# Mutating a minibinder against DinB

The starting design is a 74-residue minibinder that lays two helices against its target, the damage-inducible protein DinB from Planctomycetota.

Target sequence: MEATRLDLGTLRHMFVYSDWGNAAVLSAAEKLGDEQLDRDVQTGPGTLRRILIHTYNGELVWLWRWRQETETRWPDESARTGVAQLREALAAVARGREEFFAGLDPARLGAEQVYRDSKGKLFRAPLGEMVVQCLVHSIHHRAQATNAIRRVGGVGPELDYMMRIRVPGS

Starting design: SSSRSDLEALLDILLRVAEQIAADDSDDDDARDQIDDAFSDFLAIARSFPGFDFDADESDRIRRRLFDYFREHQ

Here is the predicted structure of the unmutated complex.
């Protein structure tokens, strides 16, 4: 796979808005009770709580992979972690990510490094592509979470204001 | 950075998200809703860049192409 054409500054900027998106989803989920958080929504990780934990685990595990940590096993997702806990945990990962980017030589984005996937299989990829994979993972699971919020009777966050005011014209 | 090259890379991210949604065991209505939500999320990200200002017609055309891509590559 070719390295991403996005430079480090662009990637850092994209994560600012990704973090805003996570906070918006968590604010919407904070309005829900435990029954709604734990209702079977029959997609992805199975419940809204698990989708949110999965989002956090993905951002944490990708940070470990970028840092070339020895142990990068996917954390357990069966806990009944609260929304306030997840907000704080995601904020901590975001701080760790910003620290990683601040110390990163931009030339490393094109350099290949090794990581293990969730099944333990070894892969080799440019670091910049591994950074993009975190964005892809987060966007995917935010969409899953937003859909799950609606399915349990919540109000899904509006992640793009223009989508609310668009009038169908075609 | 080049705004055209950056746009192509950003759209590639969005296509990869659509591929991940298509790989899920969701039905077509759930997949459509998730693609719509992912596109809204992506627009919030993209608007933070100078030169990435999609009007409503462009946004709608991109959304339709992503859903058509999903249906063709199930």
């Amino acid at each position: 796979m070719e390295a991403t054409r996005l430079d480090l500054g662009t990637l850092r900027h994209m994560f600012v808005y990704s973090d805003w998106g996570n906070a918006a989803v968590l604010s919407a989920a904070e309005k829900l009770g435990d029954e709604q958080l734990d209702r079977d929504v029959q997609t992805g990780p199975g419940t809204l709580r698990r989708i949110l934990i999965h989002t956090y685990n993905g951002e944490l595990v990708w940070l470990w992979r970028w840092r070339q940590e020895t142990e990068t096993r996917w954390p357990d997702e069966s806990a009944r972690t609260g929304v306030a806990q997840l907000r704080e945990a995601l904020a901590a990962v975001a701080r760790g990510r910003e620290e990683f980017f601040a110390g990163l030589d931009p030339a490393r984005l094109g350099a290949e490094q090794v990581y293990r996937d969730s099944k333990g299989k070894l892969f080799r990829a440019p670091l910049g592509e591994m950074v993009v994979q975190c964005l892809v993972h987060s966007i995917h699971h935010r969409a899953q979470a937003t859909n799950a919020i609606r399915r349990v009777g919540g109000v899904g966050p509006e992640l793009d204001y223009m989508m609310r005011i668009r009038v169908p014209g075609s | 950075s080049s705004s055209r090259s950056d746009l192509e890379a950003l759209l590639d991210i969005l296509l990869r998200v659509a591929e991940q949604i298509a790989a899920d065991d969701s039905d077509d209505d759930d997949a459509r809703d998730q693609i719509d939500d992912a596109f809204s999320d992506f627009l919030a990200i993209a608007r933070s860049f100078p030169g990435f200002d999609f009007d409503a017609d462009e946004s709608d055309r991109i959304r339709r192409r992503l859903f058509d891509y999903f249906r063709e590559h199930q």

On the binder's first helix, L10, I13 and V17 cover a hydrophobic patch formed by DinB's M14, V132, V136 and I139. On the second, D30, D37 and D41 pair with the target's R151, R150 and R142, and just past that helix, binder F49 rests against target T10 and H13.

All structures and binding effects here come from computation, not experiment. Each trial mutates the best design so far, called the template.

## Trial 1: L to E at position 10

This mutation scores far below the starting design. Binder L10 sits against target M14, whereas the variant cannot be placed reliably. Burying a charge in a hydrophobic patch is the likely problem, and leucine stays.

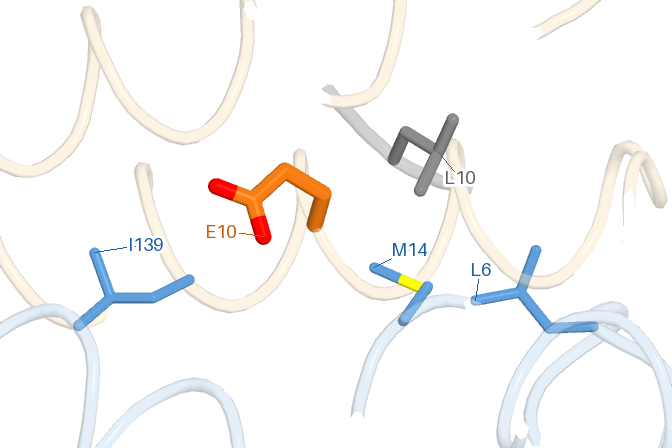
L to E at position 10, overlaid on the earlier pose, with the old side chain gray, the new one orange and target L6, M14 and I139 blue. The close-ups each come from a single predicted structure, whose polar contacts are dashed; the text follows the consensus of the predictions, so the two can differ.

## Trial 2: R to Q at position 47

Glutamine is predicted to strengthen binding, and this variant becomes the template. The arginine formed a salt bridge with target D160 and touched M162, while glutamine has no lasting partner. Those losses do not explain the gain.

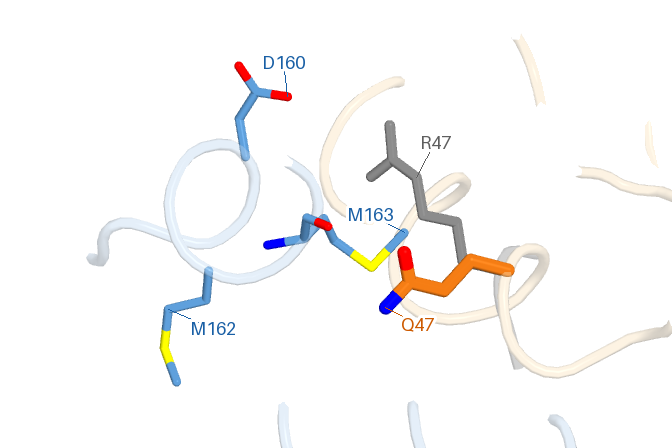
R to Q at position 47, near target D160, M162 and M163.

## Trial 3: D to L at position 30, Q to E at 34, S to G at 40

The modelled interface deteriorates, so the template stands. Binder L30 reaches target T43 but loses the salt bridge to R151, E34 lets go of target A143, and G40 only grazes target D160. Glycine may also loosen the helix, though no single mutation can be blamed.

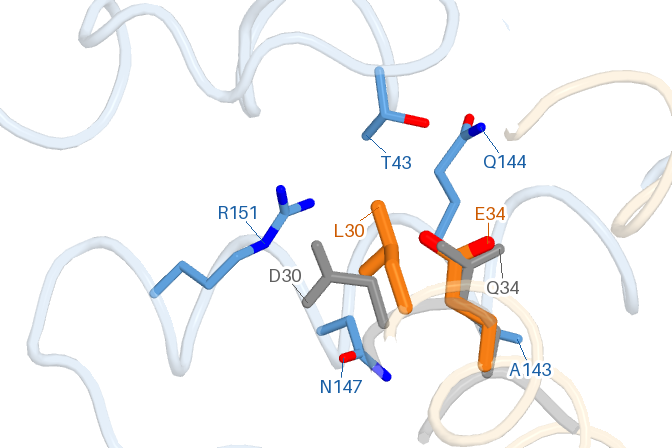
Q to E at position 34 and D to L at 30, with target T43, A143, Q144, N147 and R151.

## Trial 4: S to Q at position 1

The mutation is predicted to be tolerated, scoring about level with the template, and is not kept. Neither side chain holds a steady contact with DinB, as might be expected at a loose chain end.

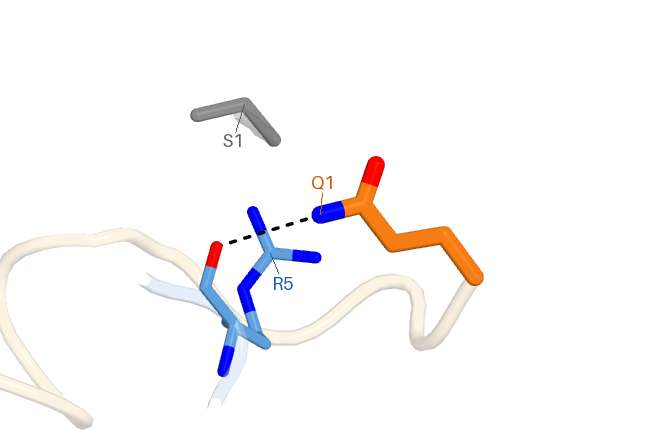
S to Q at position 1 near target R5, with the old binder overlaid on the new pose.

## Trial 5: S to T at position 5

Predicted binding is essentially unchanged, and serine remains. Threonine leans on target R5, which serine only brushed, while binder E8 loses its salt bridge to that arginine. The effects may cancel, or both may matter little.

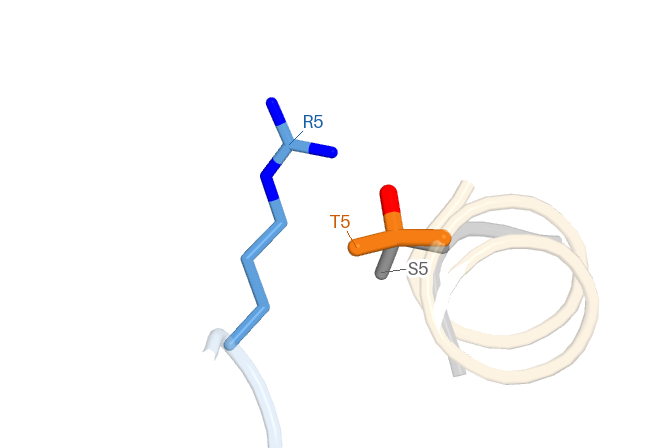
S to T at position 5, beside target R5.

## Trial 6: E to W at position 8, I to Q at 21, Q to M at 47

Together these are predicted to be severely damaging, and all are dropped. In the template, E8 pairs with target R5, I21 skims target H140, and Q47 has no stable contact. The variant has no dependable bound structure, leaving the cause unresolved.

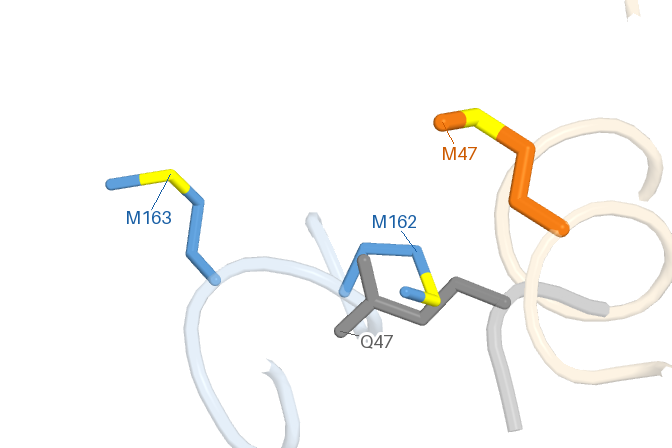
Q to M at position 47, with target M162 and M163.

## Trial 7: F to Q at position 54

The variant is predicted to bind far worse and is discarded. Neither residue at this loop position steadily touches DinB, although binder D33 loses a hydrogen bond to target N147. Perhaps the phenylalanine supports the binder's own fold, helping to hold its helices in place.

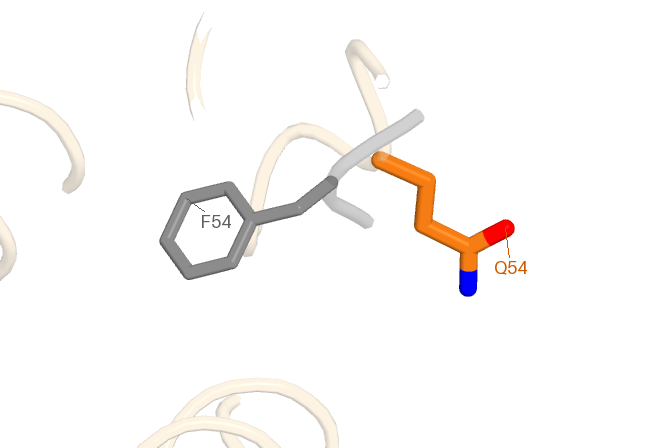
F to Q at position 54, with the old binder overlaid on the new pose and no target residue close enough to draw.

## Trial 8: D to I at position 30

The modelled interface improves, and I30 joins the template. Isoleucine gives up the salt bridge with target R151 but still lies against that residue and also reaches T43. Binder S26 and Q34 gain hydrogen bonds to target T43, suggesting that a nonpolar side chain seats this end of the second helix better against DinB's loop.

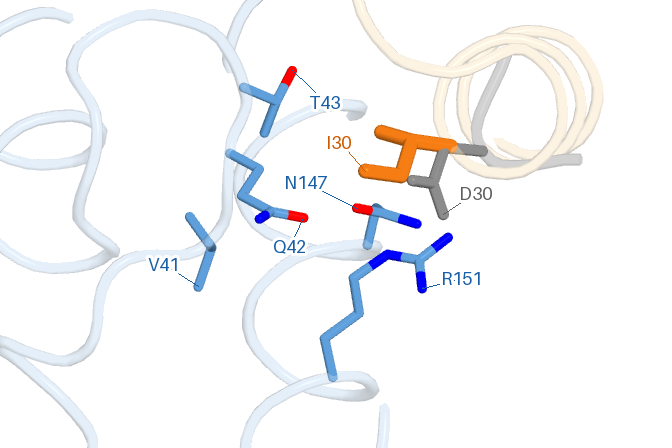
D to I at position 30, among target V41, Q42, T43, N147 and R151.

## Trial 9: Q to Y at position 34

Tyrosine scores below the template, so glutamine stays. Both hydrogen-bond to target T43 and contact A143, Q144 and N147. However, binder S26 loses its bond to target T43 and binder I30 leaves target R151, so the bulky ring may displace its neighbours.

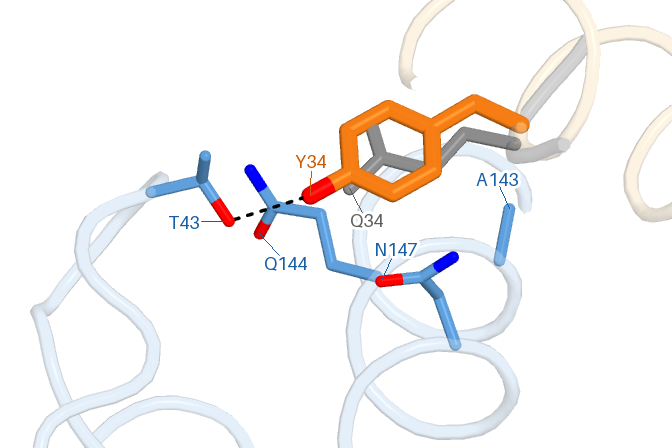
Q to Y at position 34, facing target T43, A143, Q144 and N147.

## Trial 10: S to Q at position 1, S to E at 5, D to L at 6

This combination is predicted to be advantageous, and all three mutations carry forward. Unlike the serine it replaces, Q1 hydrogen-bonds to the backbone of target R5 and meets DinB's L6 and D7. Binder E5 has no steady partner, and binder L6 lightly brushes target L6, T10 and M14. Since Q1 alone made no difference on an earlier template, its new contacts may depend on the accompanying changes.

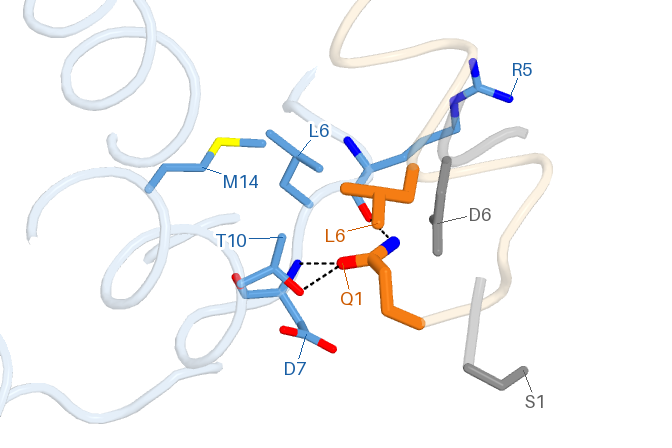
S to Q at position 1 and D to L at 6, with target R5, L6, D7, T10 and M14 and the old binder overlaid on the new pose.

## Trial 11: F to L at position 49

Leucine is predicted to weaken binding and is not adopted. Binder F49 spans target T10, H13 and M14, whereas leucine misses M14. The smaller side chain probably fills this site less completely.

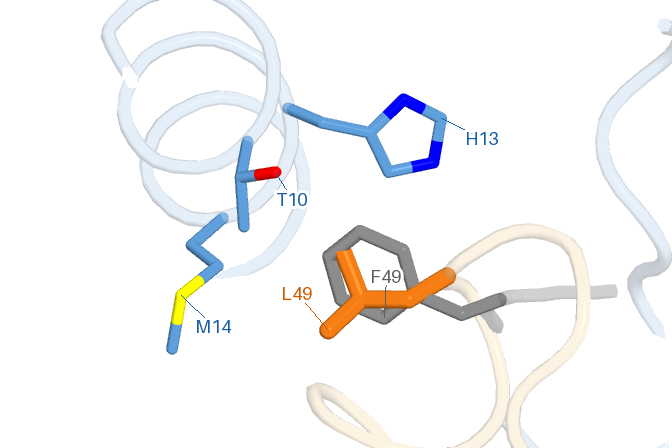
F to L at position 49, against target T10, H13 and M14.

## Trial 12: E to T at position 8, L to W at 10, I to V at 13

The trio scores far below the template and is set aside. Binder E8 has no steady contact by now, but L10 and I13 cover target M14, V132 and V136. Tryptophan could crowd that patch and valine could underfill it, though the variant's placement is too uncertain to tell.

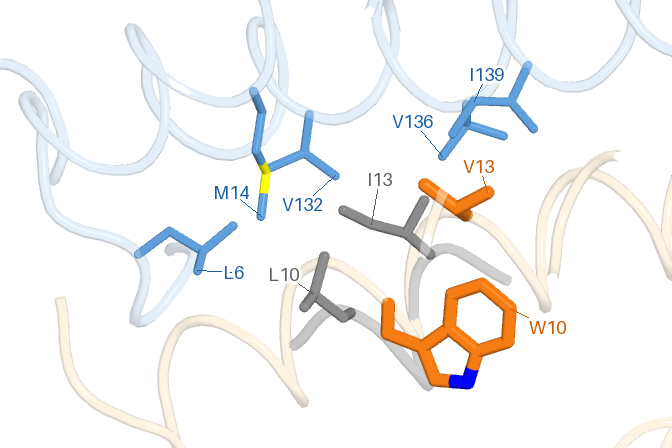
I to V at position 13 and L to W at 10, overlaid on the earlier pose near target L6, M14, V132, V136 and I139.

## Trial 13: F to M at position 49

With methionine, the design is predicted to bind worse, so F49 remains. Contact with target T10 and M14 survives, but H13 is lost. Like leucine, methionine seems unable to cover everything the flat aromatic ring does.

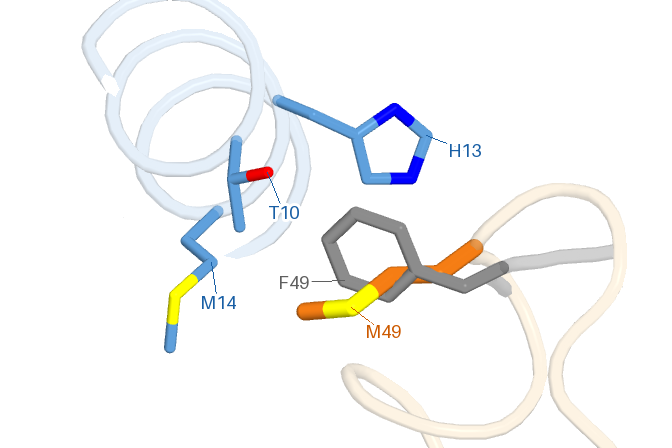
F to M at position 49, beside target T10, H13 and M14.

## Trial 14: I to D at position 30

Restoring aspartate is predicted to be damaging, and isoleucine is retained. The salt bridge to target R151 returns at the expense of contacts with Q42 and T43, while binder D33 loses its links to target N147 and R150. As in trial 8, a snug fit against the loop appears more valuable than this charge pair.

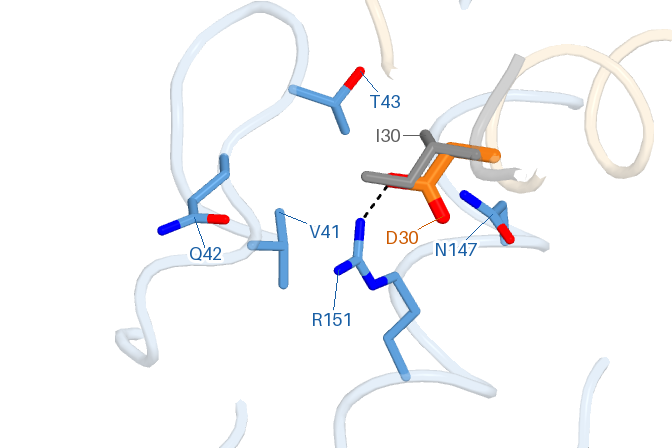
I to D at position 30, among target V41, Q42, T43, N147 and R151.

## Trial 15: A to M at position 38, D to W at 41, F to Y at 49

The modelled interface deteriorates sharply, leaving the template unchanged. Binder M38 makes fuller contact with target I139. W41 reaches target W20, G21 and L159 but sacrifices aspartate's bonds to Y17 and R142, and binder Y49 retains only target H13. The added bulk apparently cannot repay these losses, although the three effects cannot be separated.

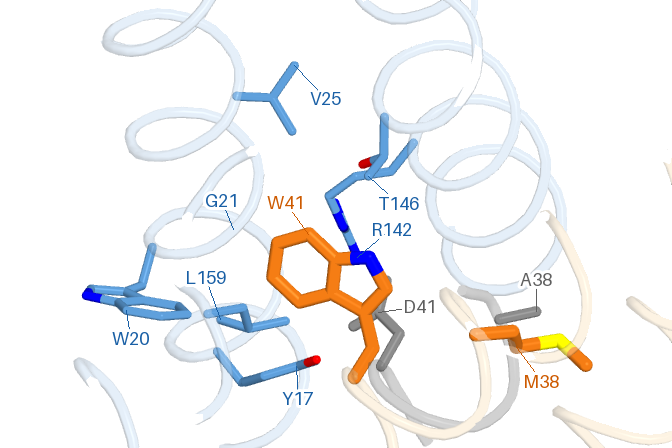
D to W at position 41 and A to M at 38, with target residues including Y17, W20, G21, R142 and L159.

## Trial 16: V to F at position 17

Phenylalanine is predicted to weaken binding greatly and is rejected. Valine nestles among target V136, I139 and H140. The ring loses V136, and farther away, binder I30 parts from target Q42 and T43. An oversized side chain here may shift the whole binder.

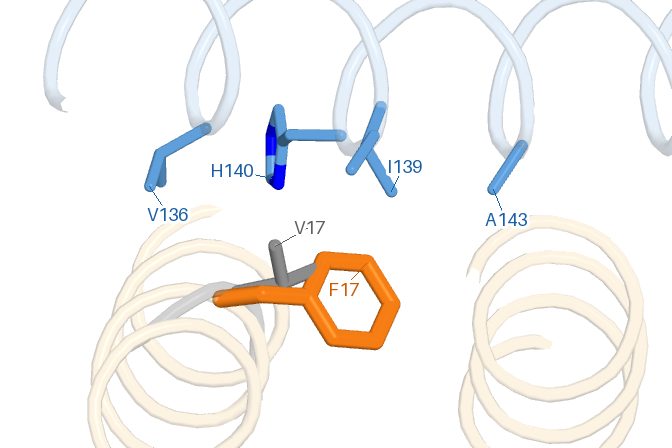
V to F at position 17, against target V136, I139, H140 and A143.

## Trial 17: D to L at position 41

This variant scores far below the template, so D41 stays. Leucine preserves contact with target I139 but can form neither the hydrogen bond to Y17 nor the salt bridge to R142. Because the two side chains are similar in size, the lost polar bonds are the likeliest cause, which also fits trial 15.

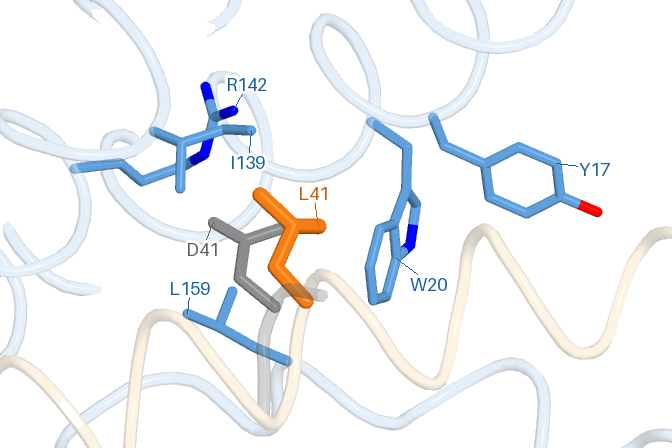
D to L at position 41, with target Y17, W20, I139, R142 and L159.

## Trial 18: I to K at position 13

Lysine is predicted to be highly damaging and is not kept. It touches target V132 and V136, as isoleucine does, and adds a salt bridge to E129. Meanwhile, binder R16 loses its hold on target E129 and V136. Lysine seems merely to take its neighbour's partner while bringing charge onto a hydrophobic surface.

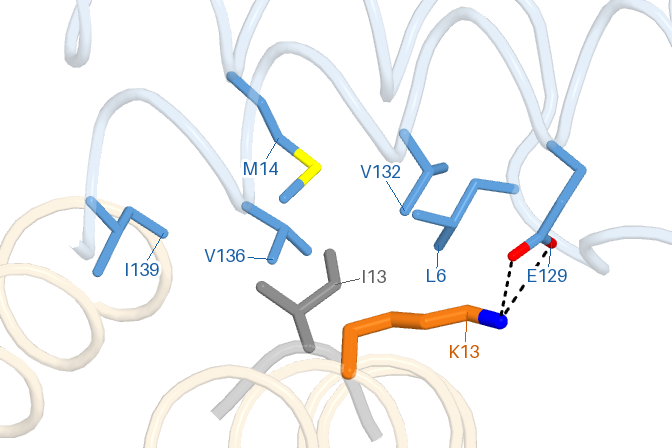
I to K at position 13, with target residues including E129, V132 and V136.

## The final design and what DinB wants from a binder

The best design is the template from trial 10, which scores far above the start. It carries S to Q at position 1, S to E at 5, D to L at 6, D to I at 30 and R to Q at 47.

Final design: QSSRELLEALLDILLRVAEQIAADDSDDDIARDQIDDAFSDFLAIAQSFPGFDFDADESDRIRRRLFDYFREHQ

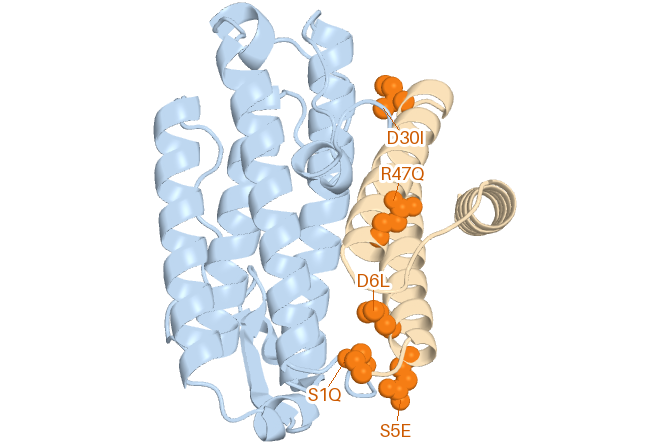
The final complex, with DinB pale blue, the binder pale orange and side chains that differ from the start as orange spheres.

On the binder's first helix, the predictions favor moderately sized aliphatic side chains: L10, I13 and V17, facing target M14, V132, V136 and I139. On the second, they favor aspartate at 41 to engage target Y17 and R142, isoleucine over aspartate at 30 beside target Q42 and T43, and glutamine over tyrosine at 34. Binder R16, D24, D33 and D37 supply further polar contacts, though none was mutated.

Toward the edges, the predictions prefer phenylalanine at binder position 49 to span target T10, H13 and M14, glutamine over arginine at 47, and Q1, E5 and L6 as a group. Binder F54 appears worth preserving even without a steady target contact.

The changes to avoid, according to these predictions, are charge at binder positions 10 and 13, a large ring at 17, and loss of the carboxylate at 41. Salt bridges are best judged individually: the design scores higher after giving up those at 30 and 47, and far lower without the one at 41.